The target is SecB, a preprotein translocase subunit, here from an unclassified member of the Bacteroidota.

Target sequence: MAKDKKEENKIFNFQIKSIELIKQNFALPVNQIEAITNFNFNIGLEQKLDHVNKLIIVITHIDIFKTEDLDLKLGSASVACVFTIEKYEEVVQIDKKGITHIEEYITQTLNSISISTTRGVLSQLFRGTFLHNAILPIVNPKSFKTAPIPKDK

Starting binder sequence: NEELRELDIEALSPRRARVRVRAGDRERAFVVPQSAIAAVMRVFNRHADGVEAGLRELESFAVDEDDQ

The two are predicted to dock like this:
Amino acid sequence: MAKDKKEENKIFNFQIKSIELIKQNFALPVNQIEAITNFNFNIGLEQKLDHVNKLIIVITHIDIFKTEDLDLKLGSASVACVFTIEKYEEVVQIDKKGITHIEEYITQTLNSISISTTRGVLSQLFRGTFLHNAILPIVNPKSFKTAPIPKDK
Amino acid sequence: NEELRELDIEALSPRRARVRVRAGDRERAFVVPQSAIAAVMRVFNRHADGVEAGLRELESFAVDEDDQ
Repeated sequence: MAKDKKEENKIFNFQIKSIELIKQNFALPVNQIEAITNFNFNIGLEQKLDHVNKLIIVITHIDIFKTEDLDLKLGSASVACVFTIEKYEEVVQIDKKGITHIEEYITQTLNSISISTTRGVLSQLFRGTFLHNAILPIVNPKSFKTAPIPKDK
Repeated sequence: NEELRELDIEALSPRRARVRVRAGDRERAFVVPQSAIAAVMRVFNRHADGVEAGLRELESFAVDEDDQ
């Protein structure tokens, strides 16, 4: 729906500078002989800021479980989406106490893009492995809240 | 008792990643190009290979970590 597209398009412009697979861990039982077809995921989001380079970094953390055994973690992966944004100082506001404030709708947009990007990255990475059927579900981005960004770190 | 094979991959730079592989008491660590990560994953997945053969194949992706 593009009802108020002019004002929404003028709030901020952002681009993805890079997409990086930061870290992953996989554990495979030696005697696993049946194909795994049902997976459960734990999805976590973390935001980091680079004030010098004016970057917003969203890291998607994924834990992968076998649906039949949620105590068995099959693996984990972390994917970083690095964003540049016009008017960084207007979007990322630091108060007098050094606490960073970013509008929630901006955070939700970046998180949604990051989860979708991670789905694609992991889908391609998992081709030809025991995880080839592990596709991140479509999730409501409003169901995720990122931790407040700590000052001086 | 069930033996696990573990694979850890950590980015070092846009071009390089560190790979750590553990199978029982055996552990190997080496650096690979980022472009090789998918192939590393596929070799690791081939659990029918002997532990020694699997480790040798994974090490074939290794490069110098100081490569620019």

Every structure and every effect described here is computed by a structure prediction model, not measured, and real binding may differ.

The first round made the edit L4P/E6L on the binder's first strand. L4 had packed against the target's P29, and E6 against its A27. The double edit was expected to hurt badly: the model no longer gave a confident placement, so there are no new contacts to read. Proline fits poorly inside a strand, which may be part of the reason, though E6L was never tested apart from it.

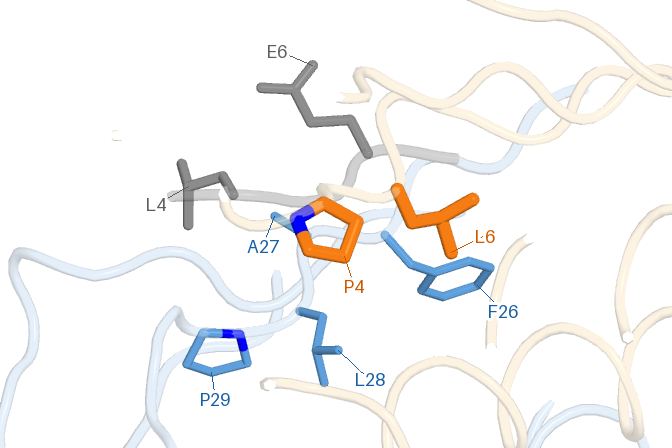
Close-up of L4P/E6L near target residues F26, A27, L28 and P29, with the old side chains gray, the new ones orange and the target's residues blue. Throughout, dashed lines are the polar contacts of just the one model drawn; some don't hold up in repeat predictions, and the text doesn't count them.

Next came E3Q/N45P. E3, in the loop before the first strand, only grazed the target's P29 and V30. N45, on the first helix, packed on T129, and its side chain hydrogen-bonded to the backbone of F130. Predicted affinity was about level, and the incumbent stayed. Q3 gained a backbone hydrogen bond with V30 and packed on it, while P45 touched only F130. Proline's side chain cannot form the hydrogen bond that asparagine made, so a gain at one end may have offset a loss at the other.

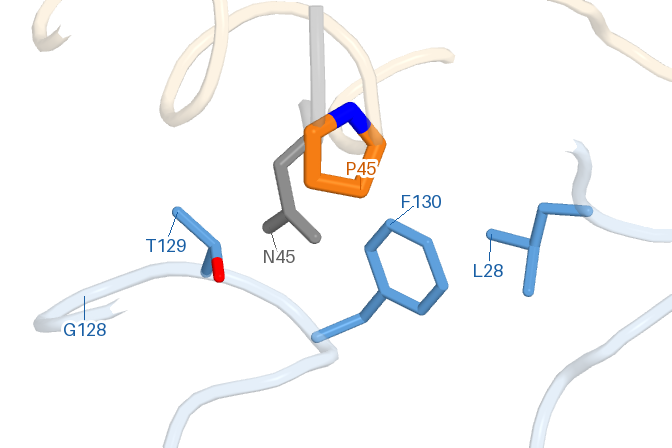
Close-up of N45P near target residues L28, G128, T129 and F130.

E3L/D8S was tried on the same starting design. E3 was still only grazing P29 and V30, while D8, on the first strand, packed on the target's N25 and hydrogen-bonded to it. By the model, this version was less likely to bind, and its pose was too uncertain to show what replaced those contacts. Serine is shorter than aspartate and carries no charge, so it may be a weaker partner for N25, but E3L could share the blame.

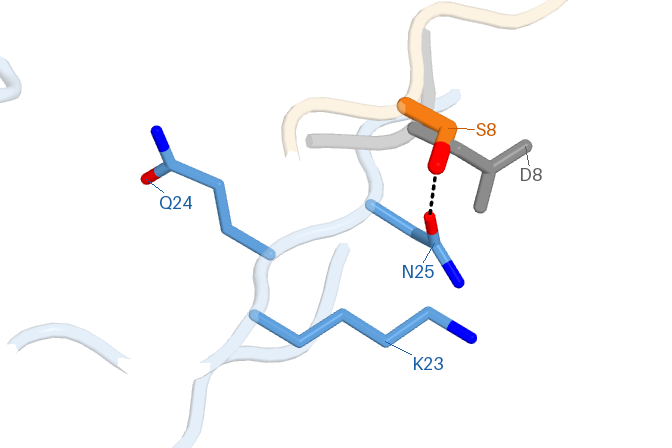
Close-up of D8S near target residues K23, Q24 and N25.

The following round paired I9F with D49K. I9, on the first strand, packed on the target's Q24 and shared a backbone hydrogen bond with it; D49 sat in a loop with no steady contact. The pair was expected to help, and it became the new incumbent. F9 kept both contacts with Q24, and K49 still touched nothing. Phenylalanine's larger greasy surface may cover the site better, but the two edits were not separated.

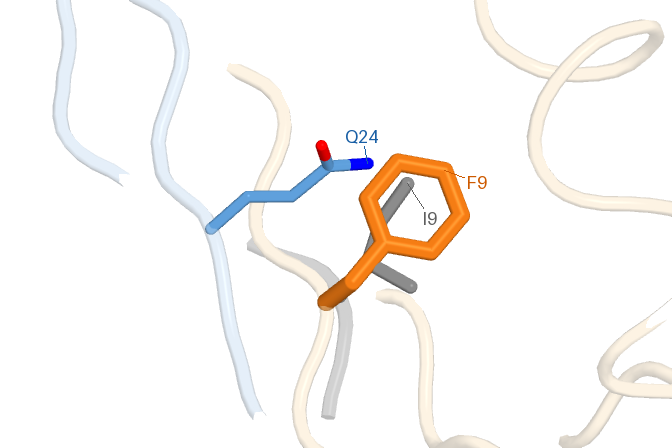
Close-up of I9F near target residue Q24.

On that new incumbent, R5K/L7I/M41I changed two strand residues and one on the first helix. R5 and L7 held backbone hydrogen bonds with the target's L28 and F26, R5 also packed on V30, and M41 packed on F26, L125 and T129. Predicted affinity fell sharply, with no dependable pose. All three swaps were conservative in character, but isoleucine is shorter than methionine and may fill the space at position 41 less well. Which edit did the damage is unknown.

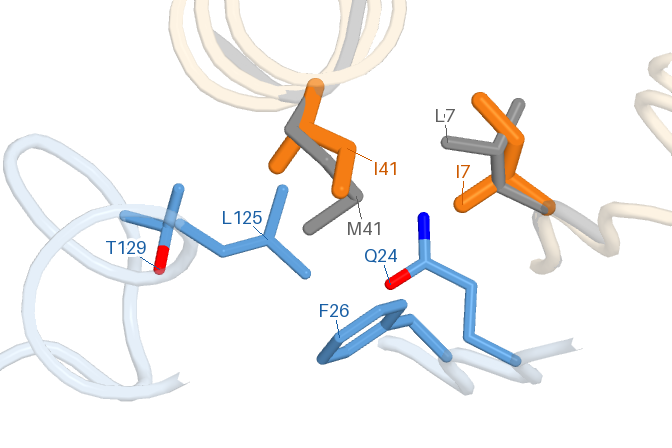
Close-up of M41I and L7I, laid onto the earlier design's pose, near target residues Q24, F26, L125 and T129.

E3L returned in the next round, joined by A38K and A48E. All three original residues were marginal: E3 brushed N31, A38 on the first helix brushed L125, and A48 in the loop after it brushed L28. Even so, the model expected the triple edit to hurt badly, and it gave no reliable pose. A long, charged lysine near the greasy L125 is one plausible problem, though not an isolated one.

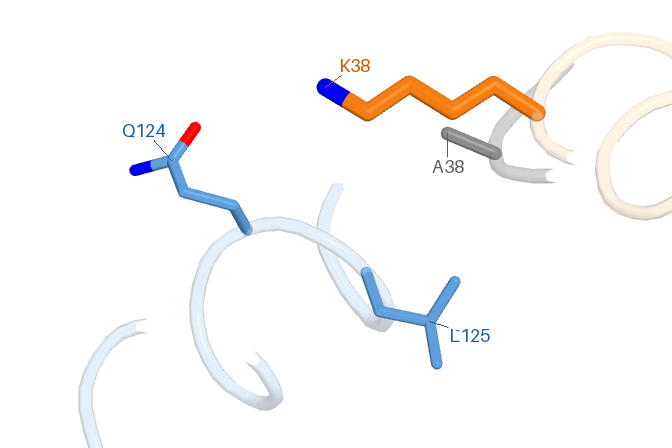
Close-up of A38K near target residues Q124 and L125.

P33S/N45T came next. P33, on the third strand, had no steady target contact; N45 still packed on T129 and hydrogen-bonded through its side chain to the backbone of F130. The edited binder was less likely to bind, by the model. T45 packed on both T129 and F130 but lost the hydrogen bond, which may explain some of the drop. S33 touched nothing.

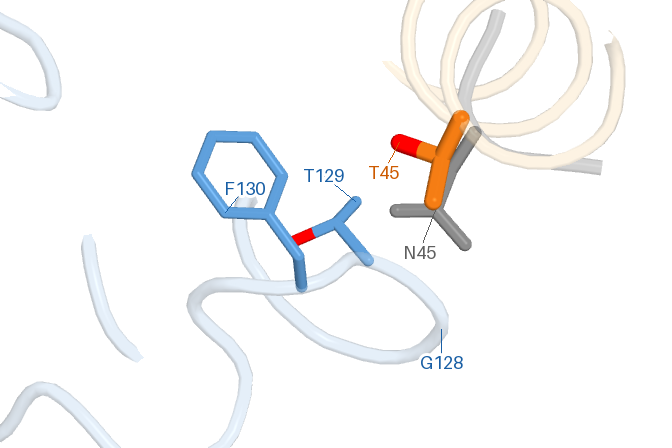
Close-up of N45T near target residues G128, T129 and F130.

N45T was then tried with A38Q, again replacing the N45 contacts and A38's light touch on L125. This too was expected to hurt. The side chain of Q38 did find a hydrogen bond to the backbone of Q124, but T45 again packed on T129 and F130 without its hydrogen bond. The new polar contact apparently did not pay for whatever was lost.

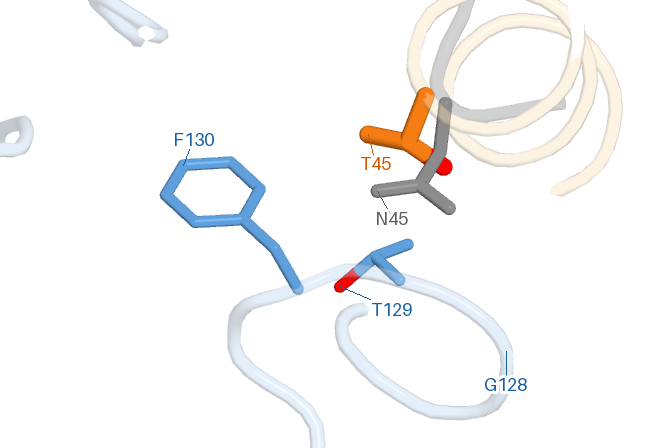
Close-up of N45T, from the pairing with A38Q, near target residues G128, T129 and F130.

Three neighbors on the first strand changed together in E6S/L7F/F9H. In the incumbent, E6 packed on and hydrogen-bonded to the target's N25, L7 had its backbone hydrogen bond with F26, and F9 held Q24. Predicted affinity was far lower, and the pose could not be trusted. Histidine is more polar than phenylalanine and may suit position 9 less well, but the other two edits are equally open to suspicion.

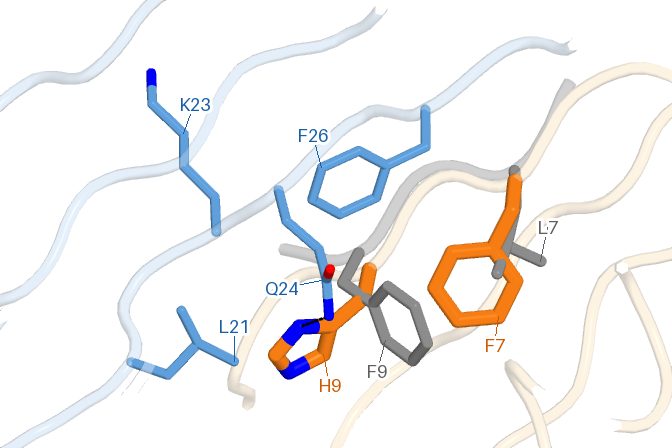
Close-up of L7F and F9H near target residues L21, K23, Q24 and F26.

The next round combined N45T with G50D and G54L. N45 had its usual contacts with T129 and F130, while G50, in a loop, and G54, on the second helix, had none. The trio was expected to help greatly, and it became the incumbent. This time T45 kept both the packing on T129 and the hydrogen bond to F130's backbone. E3 gained a backbone hydrogen bond and packing with V30, and L4 packed on P29, while R5 let go of V30 and I37 of L21. Glycine is the most flexible residue, so replacing two may have steadied the binder itself; no round isolates that effect.

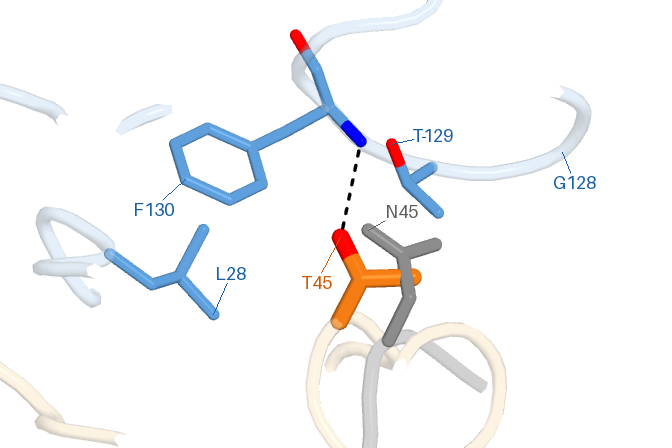
Close-up of N45T, from the combination with G50D and G54L, near target residues L28, G128, T129 and F130.

P33S/A53E altered the third strand and the second helix, at two positions without steady target contact. The model expected severe harm. Neither new residue reached the target, but T45 exchanged its hydrogen bond to F130 for packing on that residue. That shift alone hardly explains so large a drop, and the contacts offer nothing more.

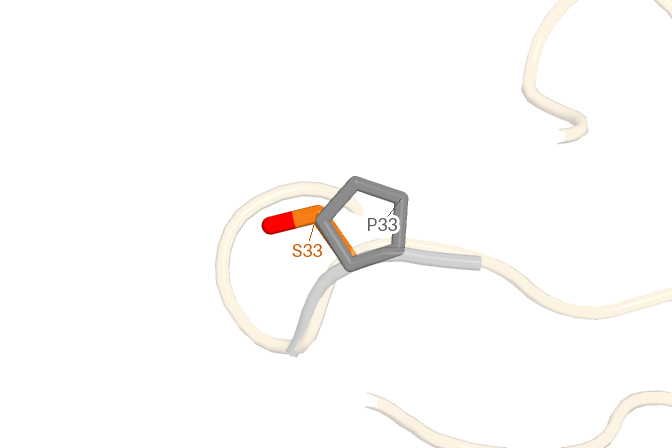
Close-up of P33S, with no target residue close enough to be drawn.

P33S appeared once more, with R22V on the second strand and V43A on the first helix. None of the three original residues had a steady contact. Predicted affinity was essentially unchanged, so the incumbent stayed. The new residues were also contact-free, while R5, M41 and F44 picked up packing on V30, F126 and F130, and E3, R5 and E6 gave up packing on V30, L28 and A27. Since P33S was tolerated here, A53E looks the likelier culprit in the round before, though that remains unproven.

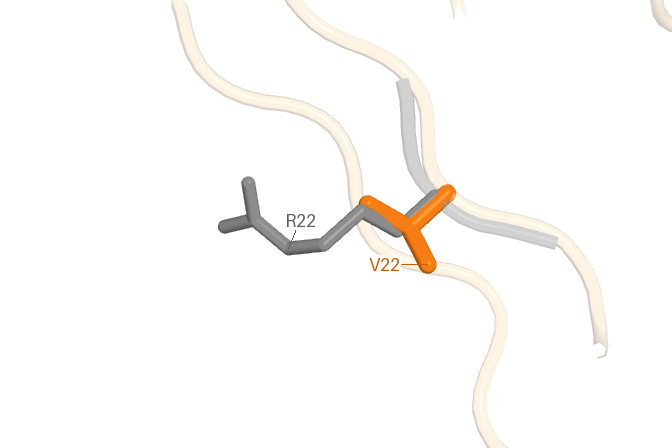
Close-up of R22V, with no target residue close enough to be drawn.

F9Q/T45L revisited two contact positions. F9 packed on Q24 and F26 and shared a backbone hydrogen bond with Q24; T45 packed on T129 and hydrogen-bonded to the backbone of F130. The pair was far less likely to bind, by the model. Q9 kept the backbone bond and added a side-chain one to Q24, but lost F26. L45 packed on T129, F130 and L131 without a hydrogen bond. Polar glutamine may be a poor substitute for phenylalanine beside the greasy F26, but T45L may have contributed.

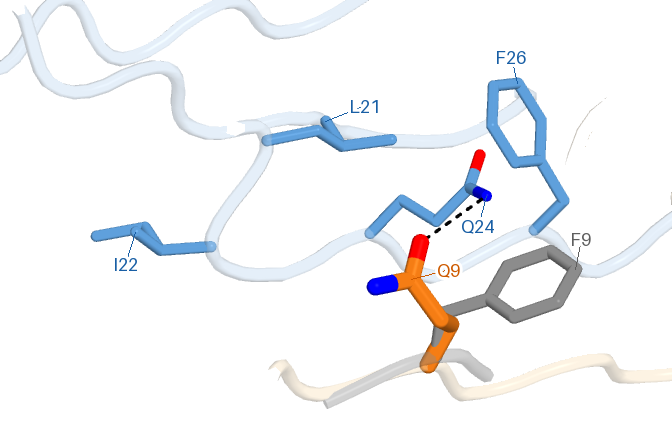
Close-up of F9Q near target residues L21, I22, Q24 and F26.

E3A/I37W/F44Y followed. E3 now had its backbone hydrogen bond and packing with V30, I37 on the first helix skimmed Q24 and L125, and F44 on the same helix packed on L28. The model expected this edit to hurt badly and offered no confident pose. Tryptophan is much bulkier than isoleucine and may have crowded the helix, but the edits cannot be told apart.

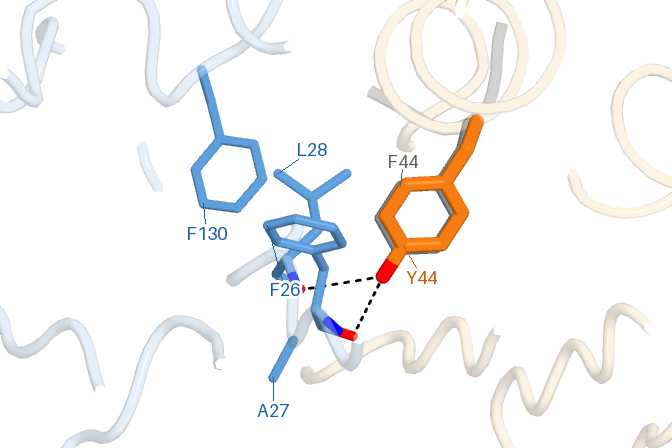
Close-up of F44Y near target residues F26, A27, L28 and F130.

Next, E3V/L4R/D8T reworked the start of the binding strand. E3 had both its contacts with V30, L4 packed on A27, P29 and L72, and D8 packed on and hydrogen-bonded to N25. Predicted affinity was far lower. V3 kept only the backbone bond, and T8 only the hydrogen bond. R4 packed on L72 and its side chain bonded to the backbone of K73, but it gave up A27 and P29. Putting a charge in place of leucine on this greasy patch is a likely cost, not a proven one.

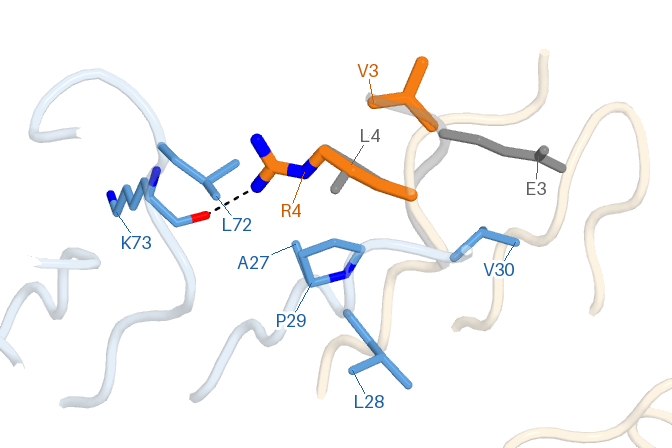
Close-up of E3V and L4R near target residues A27, L28, P29, V30, L72 and K73.

E6Y/L7M returned to the middle of the strand, where E6 packed on A27 and L7 shared its backbone hydrogen bond with F26. The edited binder was expected to bind less well. Yet Y6 still packed on A27, M7 kept the backbone bond, and R5 even gained packing on V30. The contacts do not explain the loss.

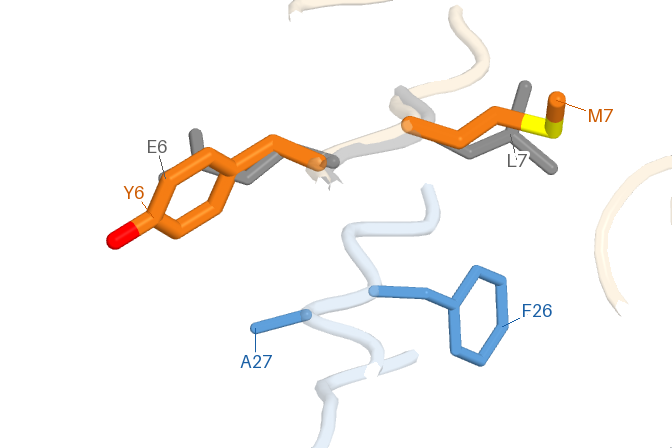
Close-up of E6Y and L7M near target residues F26 and A27.

The best design overall was therefore the incumbent carrying I9F/D49K and N45T/G50D/G54L, with a much higher predicted affinity than the starting binder and a confident predicted interface.

Final binder sequence: NEELRELDFEALSPRRARVRVRAGDRERAFVVPQSAIAAVMRVFTRHAKDVEALLRELESFAVDEDDQ

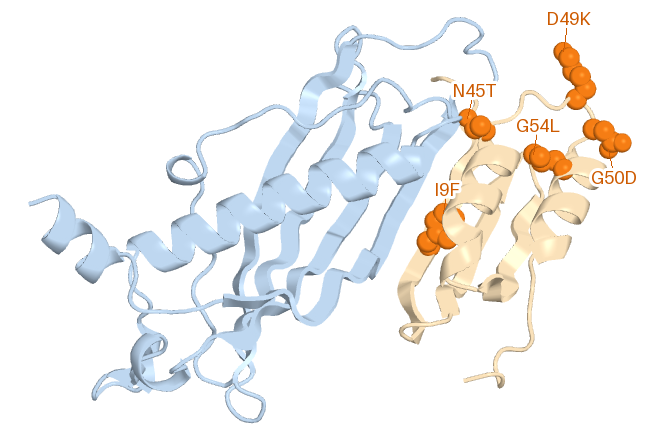
The whole final complex, with the target pale blue, the binder pale orange, and the side chains that differ from the start shown as orange spheres.

For this target, the predictions favor a binder strand that pairs with the target strand running from I22 to L28. Binder residues 5, 7, 9 and 11 carry the backbone hydrogen bonds, so that stretch should stay a regular strand, and proline is a risk there. Position 9 seems to want a large greasy side chain: phenylalanine arrived with a gain, while histidine and glutamine came with large losses, always alongside other edits. Leucine at position 4 suits the patch formed by A27, P29 and L72, where neither proline nor arginine fared well. Aspartate at 8 is the safe choice opposite N25, since serine and threonine both appeared in losing combinations. E6 and L7 are also best left alone, because every combination that changed them lost, even when the contacts survived.

Position 3 can use its backbone to reach V30. Glutamate and glutamine were both compatible with that, while leucine, alanine and valine appeared only in losing sets. On the first helix, M41 and F44 supply greasy packing, and their replacements lost in company. Position 45 favors a small polar residue that can reach the backbone of F130: threonine belongs to the best design, but it also lost twice, so its own value is unsettled. Proline there was roughly neutral beside E3Q, so the hydrogen bond may not be essential.

Residues away from the interface matter too. The largest gain included two glycine replacements that touch nothing on the target, and A53E came with a large loss. The predictions favor keeping the greasy and polar contacts in their places, changing few of them at once, and looking to the binder's own framework for further improvement.